# Side-chain chemistry at a binding site on LuxP

An exposed strand edge offers backbone hydrogen bonds to almost any partner strand, so a binder must distinguish itself through its side chains. This site set such an edge among helices bearing both greasy and charged groups. The target was LuxP, the periplasmic autoinducer 2-binding protein of Vibrio, and the binder was a 64-residue miniprotein. All structures and outcomes here came from computation, not from measurements of affinity.

Target sequence: MKSVTLKKIFNKGLIATSIIVASSLAATTHANERIAFFVSDLSNVFHQSQATEAKRYAKEKYGAEVVIFDGKADSAVMTQNVDQVAAGAFDGASLHIWDGEAATPGVEEALEENIAMTSFFSPITDTGIPTARSDEATVSFDMGAQMAKAWKEANPDKPIVMVQLGWPNHTEVSSGRTNPFAEGVLSVDPTAKNLGALDASGGQEAAKQIIVDFLLSNQKLT

Starting binder: MKVSKKQVELATEALDELLEAVSEDDDASAMLMSDEDDSVLVGVRKDDDMIDITIFFYDSDDDD

Here is the predicted structure of the unmutated complex.
Amino acid sequence: MKSVTLKKIFNKGLIATSIIVASSLAATTHANERIAFFVSDLSNVFHQSQATEAKRYAKEKYGAEVVIFDGKADSAVMTQNVDQVAAGAFDGASLHIWDGEAATPGVEEALEENIAMTSFFSPITDTGIPTARSDEATVSFDMGAQMAKAWKEANPDKPIVMVQLGWPNHTEVSSGRTNPFAEGVLSVDPTAKNLGALDASGGQEAAKQIIVDFLLSNQKLT
Amino acid sequence: MKVSKKQVELATEALDELLEAVSEDDDASAMLMSDEDDSVLVGVRKDDDMIDITIFFYDSDDDD
């Protein structure tokens, strides 16, 4: 994402601090800010890494404290966590919500408390908060095209058959990553066969086993 | 649509090698092509603590 959205969210604090000049500048306006950071499921090793890095980055870059809100893979818990942000002493929040409609009242309440809000992956329509989503579909399309070109250069007479392994149960991941990737492949080889996306869960070793099992189930029978 | 036992082995080996190669990176993408006649190409993308894997292979039944 170009920085326009990010700058507006955090620069509102800087602009307000500049208007209230003497005490805010002396206090280093970014120090001691408290950020609510949502993860959908902290039992997932990927989200554990995400949470750890968010805390490290915020502290090192801005002197800010990150408080992690675990969604426990439960949409109702994620919605309840939004209400805790609105009632808390937070300066900002990065949300990851599976049911944006259910979360809307809590988001509107947080905005009334001047909490800077952004959503990660999933838009929360009708709230007006920005969604932190890069130009990921374009990047993914280009990566698929590049991979297909590498294949065609080495194997000009062999049609592509492909399988993807990612996060197919996350609509935003599919629309921004796996689907555009496949379209990039098809733009280079329109005859490519896409066997679909398999769900990678549990990290690298689980993902490897999933793909091995899939390939074996499609193994040539003599 | 069928894959050979050799292609399964090649895909597994390439995936192991790619996962090791990106293990220390926060953001990386790489791909690895097998050298064998039953060509397999594996691609890995790692960012935002997500990992995507794509495998291309040749369906040897299409030679018939």

Each variant was built on the template, meaning the best design so far, and compared with it. Swapped residues belong to the binder, and the partners they touch belong to the target.

## The chain ends and the second strand

The first variant put tyrosine in place of Met1, which lay against the target's Val161 and Leu195, and glutamine in place of Met50, which touched Arg177. Predicted binding was reduced. Gln50 hydrogen-bonded to Arg177, but Tyr1 kept only Leu195, so the ring may have fitted this nonpolar patch poorly.

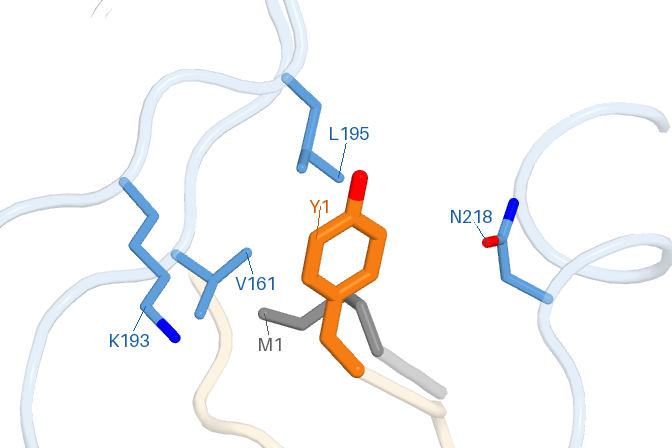
Tyrosine in place of Met1, with the old side chain gray, the new one orange, and the target's Val161, Lys193, Leu195 and Asn218 blue. Each close-up shows one of several predicted models, with close polar atoms joined by dashes; the text follows the consensus of the predictions, so the two can differ.

Next came leucine in place of Val42, which grazed Met147; tryptophan in place of Tyr58, which lay against Lys158; and tyrosine in place of Arg45, which bonded to Glu136 and Ser140 and touched Met143 and Arg177. The combination was predicted to weaken binding. Leu42 remained peripheral and Trp58 added Trp151, while Tyr45 touched Val139 and Arg177. Leaving Ser140 and Met143 may have been the cost.

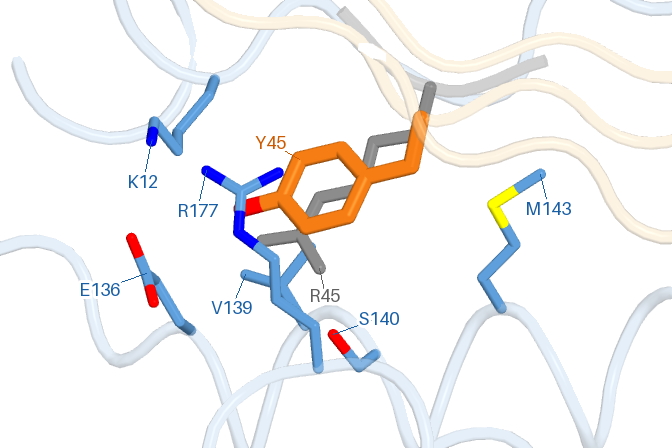
Tyrosine in place of Arg45, with the target's Glu136, Ser140, Met143 and Arg177.

Valine in place of Met1, beside Val161 and Leu195, was paired with isoleucine in place of Val8, a helix residue against Leu215 and Leu216. Predicted binding improved, and this variant became the template. Val1 kept both partners, while Ile8 extended to Gln219. Compact, branched hydrocarbons plausibly fitted these surfaces more closely, though neither swap was tested alone.

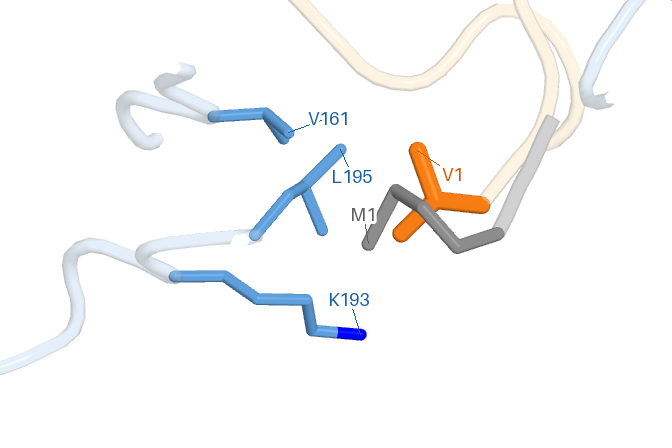
Valine in place of Met1, with the target's Val161, Lys193 and Leu195.

## The third strand and its neighbors

Phenylalanine in place of Lys2, which touched Lys220, accompanied isoleucine in place of Phe57, which met Val161 through both backbone and side chain. These swaps were predicted to diminish binding. Both new residues kept the old partners, so their contacts offered little explanation, although the binder's Ser60 lost a hydrogen bond to Lys220.

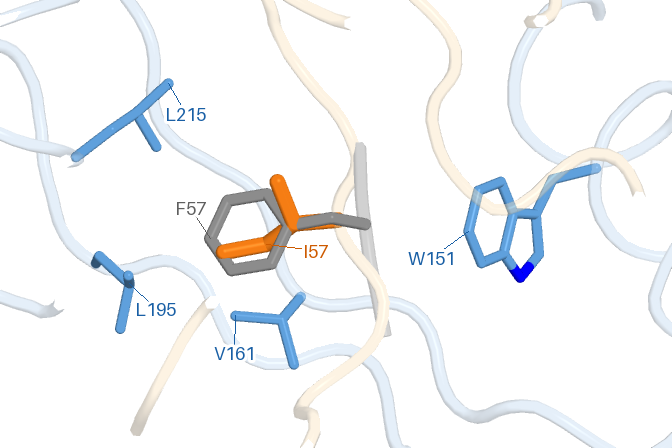
Isoleucine in place of Phe57, with the old binder overlaid on the new pose near the target's Val161, Leu195 and Leu215.

Another variant had histidine in place of Asp52, the salt-bridge partner of Arg177, and leucine in place of Asp61, which grazed Lys220. Predicted binding was essentially unchanged. His52 hydrogen-bonded to Gln164 and touched Thr178 and Phe181, while Leu61 settled against Lys220. These contacts may have offset the lost charge pair.

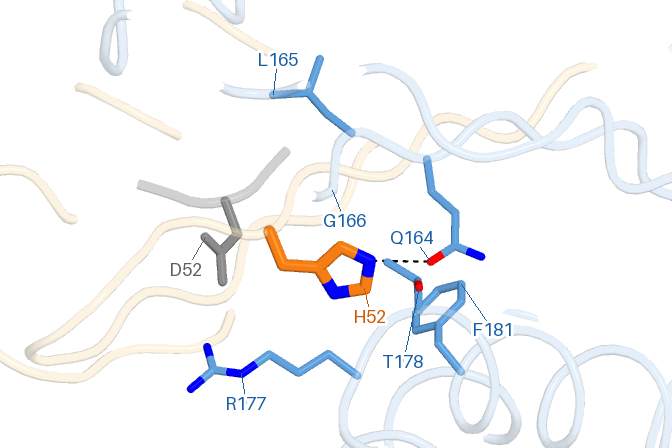
Histidine in place of Asp52, with the target's Gln164, Arg177, Thr178 and Phe181.

Threonine in place of Val42, at the fringe of Met147, came with alanine in place of Phe57, whose ring covered Val161. The pair was predicted to weaken binding. Thr42 stayed marginal, and Ala57 kept only the backbone bond. A methyl group was probably too small to cover this hydrophobic surface.

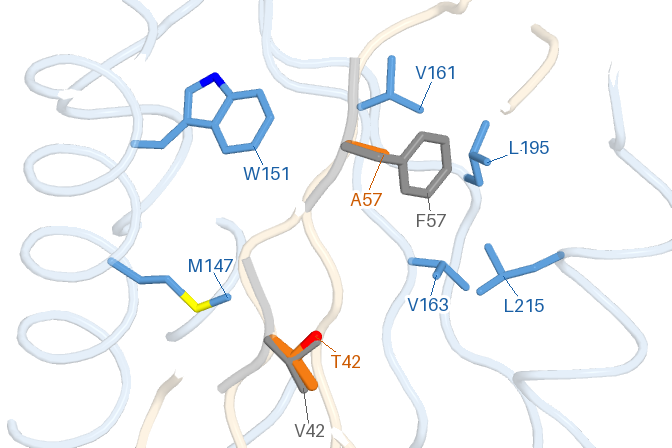
Alanine in place of Phe57 and threonine in place of Val42, with the target's Met147, Val161 and Leu215.

Tryptophan in place of Leu41, which lay on Met147 and Trp151, was combined with proline in place of Asp47, another salt-bridge partner of Arg177. Predicted binding held level. Trp41 spread onto Ala150 and Ala154, and Pro47 met Arg177 through its ring and backbone. The binder's Arg45 lost its bridge to Glu136, so added surface may have balanced lost charge pairs.

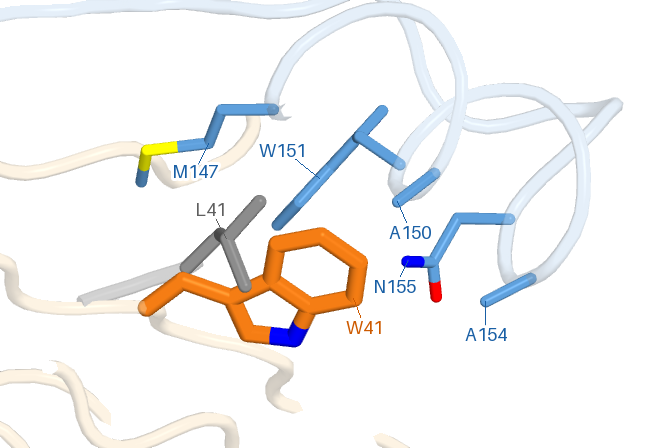
Tryptophan in place of Leu41, with the target's Met147, Ala150, Trp151 and Ala154.

The next swaps were valine in place of Ile53, which touched Leu165 and Ile211, and methionine in place of Phe57, over Val161. They left predicted binding about the same. Val53 kept both partners, Met57 reached Leu215 instead, and the backbone pairing persisted. Methionine's flexible length may have replaced the ring better than isoleucine or alanine had.

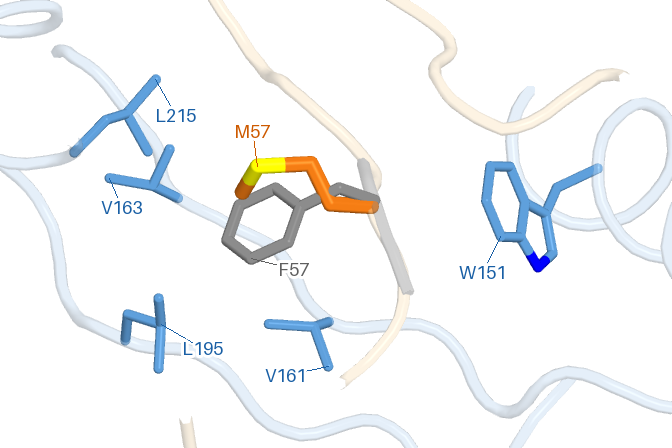
Methionine in place of Phe57, with the target's Val161, Leu195 and Leu215.

## The binder's sheet against the target's helices

One variant combined serine in place of Met33, which touched Trp151 and Ala154; alanine in place of Arg45, which reached Glu136, Ser140, Met143 and Arg177; and threonine in place of Ile53, against Leu165 and Ile211. Predicted binding was sharply reduced. Ser33 and Ala45 scarcely reached the target, and Thr53 lost Ile211. Stripping nonpolar contact from several places at once was the likely cause.

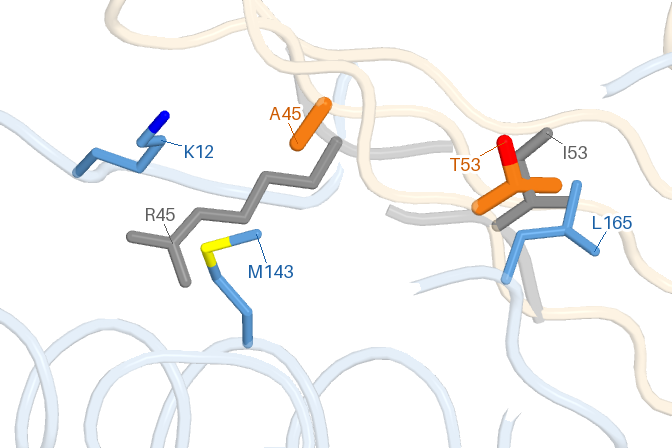
Threonine in place of Ile53 and alanine in place of Arg45, with the old binder overlaid on the new pose near the target's Lys12, Met143 and Leu165.

Methionine in place of Arg45, with its bonds to Glu136 and Ser140, came with isoleucine in place of Leu41, on Met147 and Trp151, and glutamate in place of Asp61, near Lys220. No real change in binding was predicted. Met45 lay against Ser140, Met143 and Phe181, Ile41 added Ala150, and Glu61 stayed peripheral. Position 45 apparently needed a long, flexible chain more than a charge.

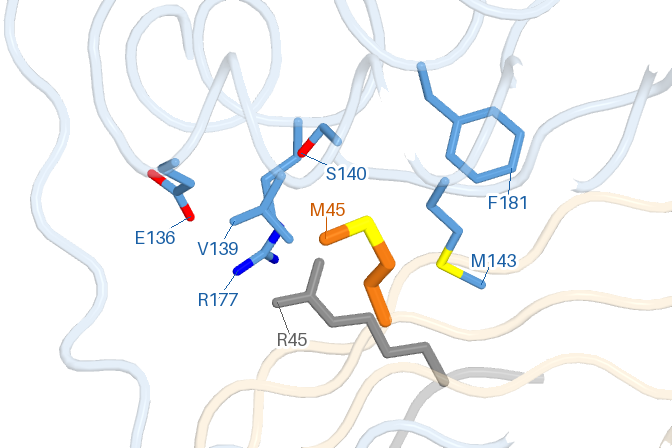
Methionine in place of Arg45, with the target's Glu136, Ser140, Met143 and Phe181.

Lysine in place of Leu41, on Met147 and Trp151, was joined by tyrosine in place of Phe56, which nestled among Met147, Ala148, Trp151, Ile160, Met162 and Val185. Together they were predicted to diminish binding greatly. Lys41 kept its partners and hydrogen-bonded to the Met147 backbone, while Tyr56 traded Met147 and Ala148 for Phe181. Burying a hydroxyl or a charge in such greasy surroundings was probably costly, and either could have been responsible.

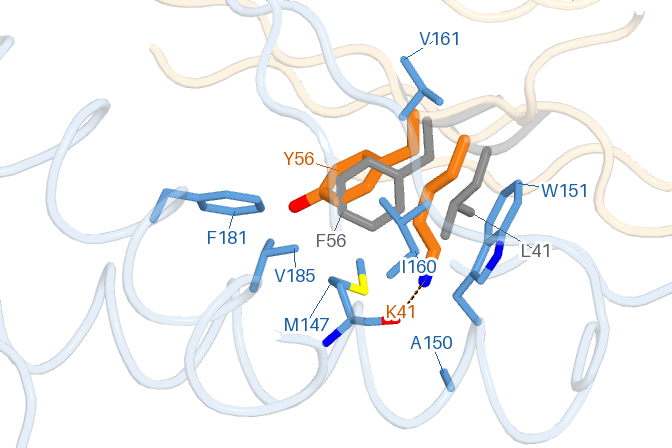
Tyrosine in place of Phe56 and lysine in place of Leu41, with the target's Met147, Trp151, Ile160, Phe181 and Val185.

Serine in place of Ile55, which paired with the Val163 backbone and touched Ile211, accompanied alanine in place of Asp61, at the fringe of Lys220. Predicted binding fell steeply. Ser55 kept the backbone bond but lost Ile211, and Ala61 remained marginal. Since position 61 had tolerated other swaps, the loss of hydrophobic bulk at 55 was the likelier cause.

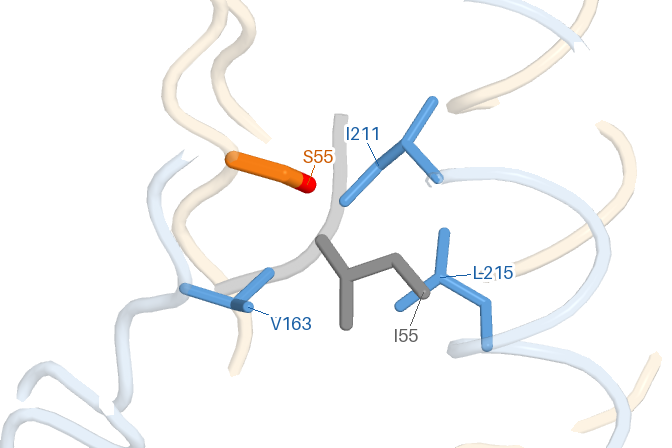
Serine in place of Ile55, with the target's Val163, Ile211 and Leu215.

The following variant carried serine in place of Thr12, which grazed Val212; phenylalanine in place of Asp27, which had no steady partner; and asparagine in place of Leu41, on Met147 and Trp151. It was predicted to strengthen binding and became the template. The pose shifted, and Phe27 lay against Met143, Met147 and Phe181. Ser12 hydrogen-bonded to Lys208, while Asn41 kept its partners and bonded to the Met147 backbone. The new aromatic contact was an attractive explanation, but no swap was isolated.

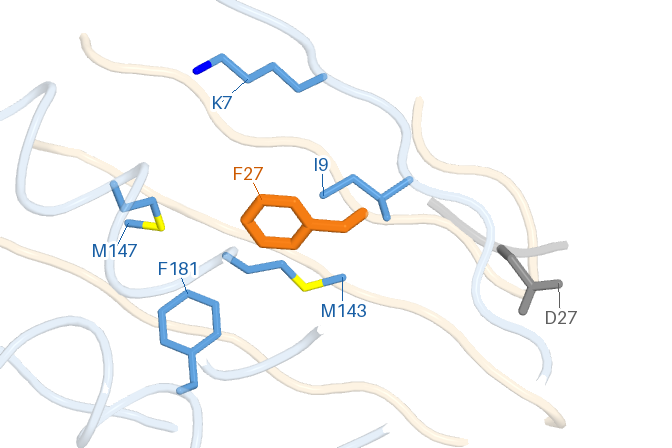
Phenylalanine in place of Asp27, with the old binder overlaid on the new pose near the target's Met143, Met147 and Phe181.

## The binder's helix and third strand

Valine in place of Ala11, which grazed Leu215, was paired with valine in place of Ile55, against Ile211. Predicted binding was effectively unchanged. Val11 made fuller contact with Leu215, and Val55 kept Ile211 and the backbone pairing. Unlike serine, valine apparently supplied enough hydrocarbon at 55.

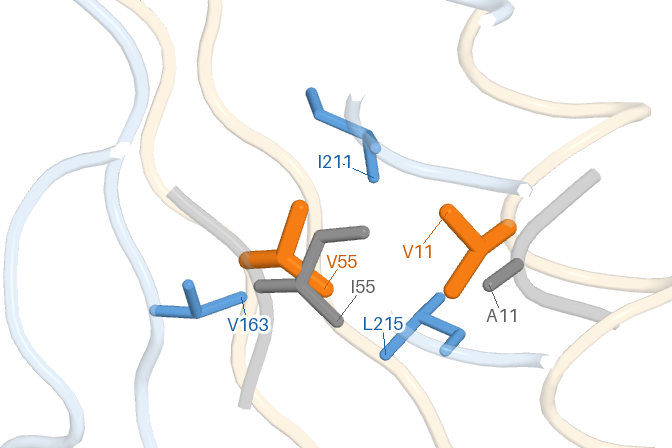
Valine in place of both Ile55 and Ala11, with the target's Val163, Ile211 and Leu215.

Then came methionine in place of Leu15, against Lys208; lysine in place of Asp26, against Lys8; and proline in place of Ile53, which touched Leu165, Ala207 and Ile211. The set was predicted to weaken binding severely. The pose moved, Met15 added Ala207 and Ile211, Lys26 had no steady partner, and Pro53 lost Ala207. Although a backbone bond to Leu165 survived, proline lacks an amide hydrogen and may have strained the strand. Repulsion between Lys26 and the target's Lys8 was also possible.

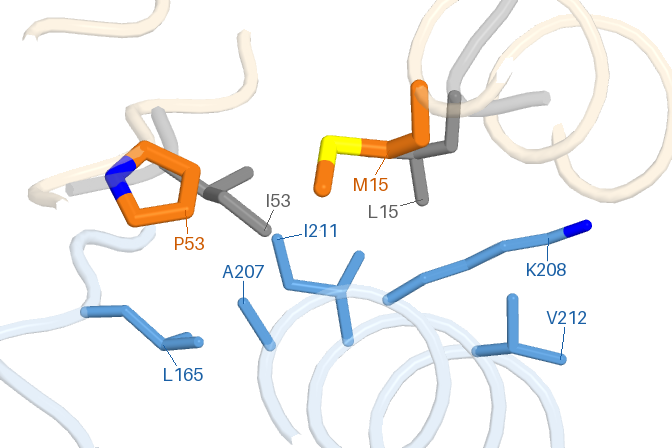
Proline in place of Ile53 and methionine in place of Leu15, with the target's Leu165, Ala207, Lys208 and Ile211.

Phenylalanine in place of Met50, which now touched Trp167, Val173, Gly202 and Gln204, came with valine in place of Ile55, against Ile211, and leucine in place of Phe56, in the pocket beside Trp151. Predicted binding stayed about level. Phe50 met Trp167, His170 and Val173, Val55 kept Ile211, and Leu56 retained every partner except Ala148. The pocket seemed to need hydrophobicity more than aromaticity.

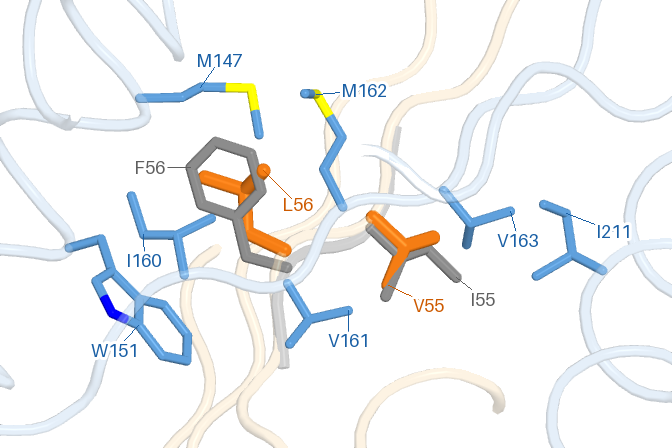
Leucine in place of Phe56 and valine in place of Ile55, with the target's Met147, Trp151, Ile160, Met162 and Ile211.

## The whole interface

The best design was the template carrying Val1, Ile8, Ser12, Phe27 and Asn41. It had a confidently modelled interface and better predicted binding than the starting binder.

Its sequence: VKVSKKQIELASEALDELLEAVSEDDFASAMLMSDEDDSVNVGVRKDDDMIDITIFFYDSDDDD

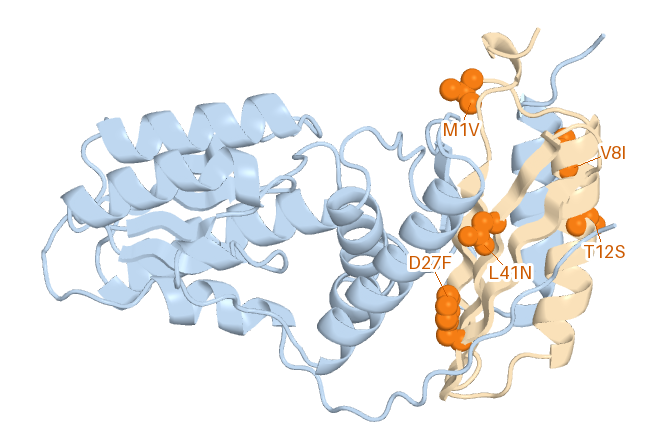
The final complex, with the target pale blue, the binder pale orange, and side chains that differ from the start as orange spheres.

The predictions favored a binder strand paired with the target's Val161, Val163 and Leu165 and lined with nonpolar side chains: isoleucine or valine at 53 and 55, phenylalanine or leucine at 56, and phenylalanine or methionine at 57. Around that strand, they favored compact hydrocarbons at 1 and 8 and a long, flexible residue at 45. An aromatic ring at 27, facing the target's Met143, Met147 and Phe181, was favored together with neutral hydrogen bonders at 12 and 41. Individual salt bridges appeared replaceable.

The predictions disfavored variants with polar side chains at 53, 55 or 56, proline at 53, alanine or isoleucine at 57, lysine at 41, alanine or tyrosine at 45, or tyrosine at 1. Because swaps always came in groups, each of these preferences remained an inference.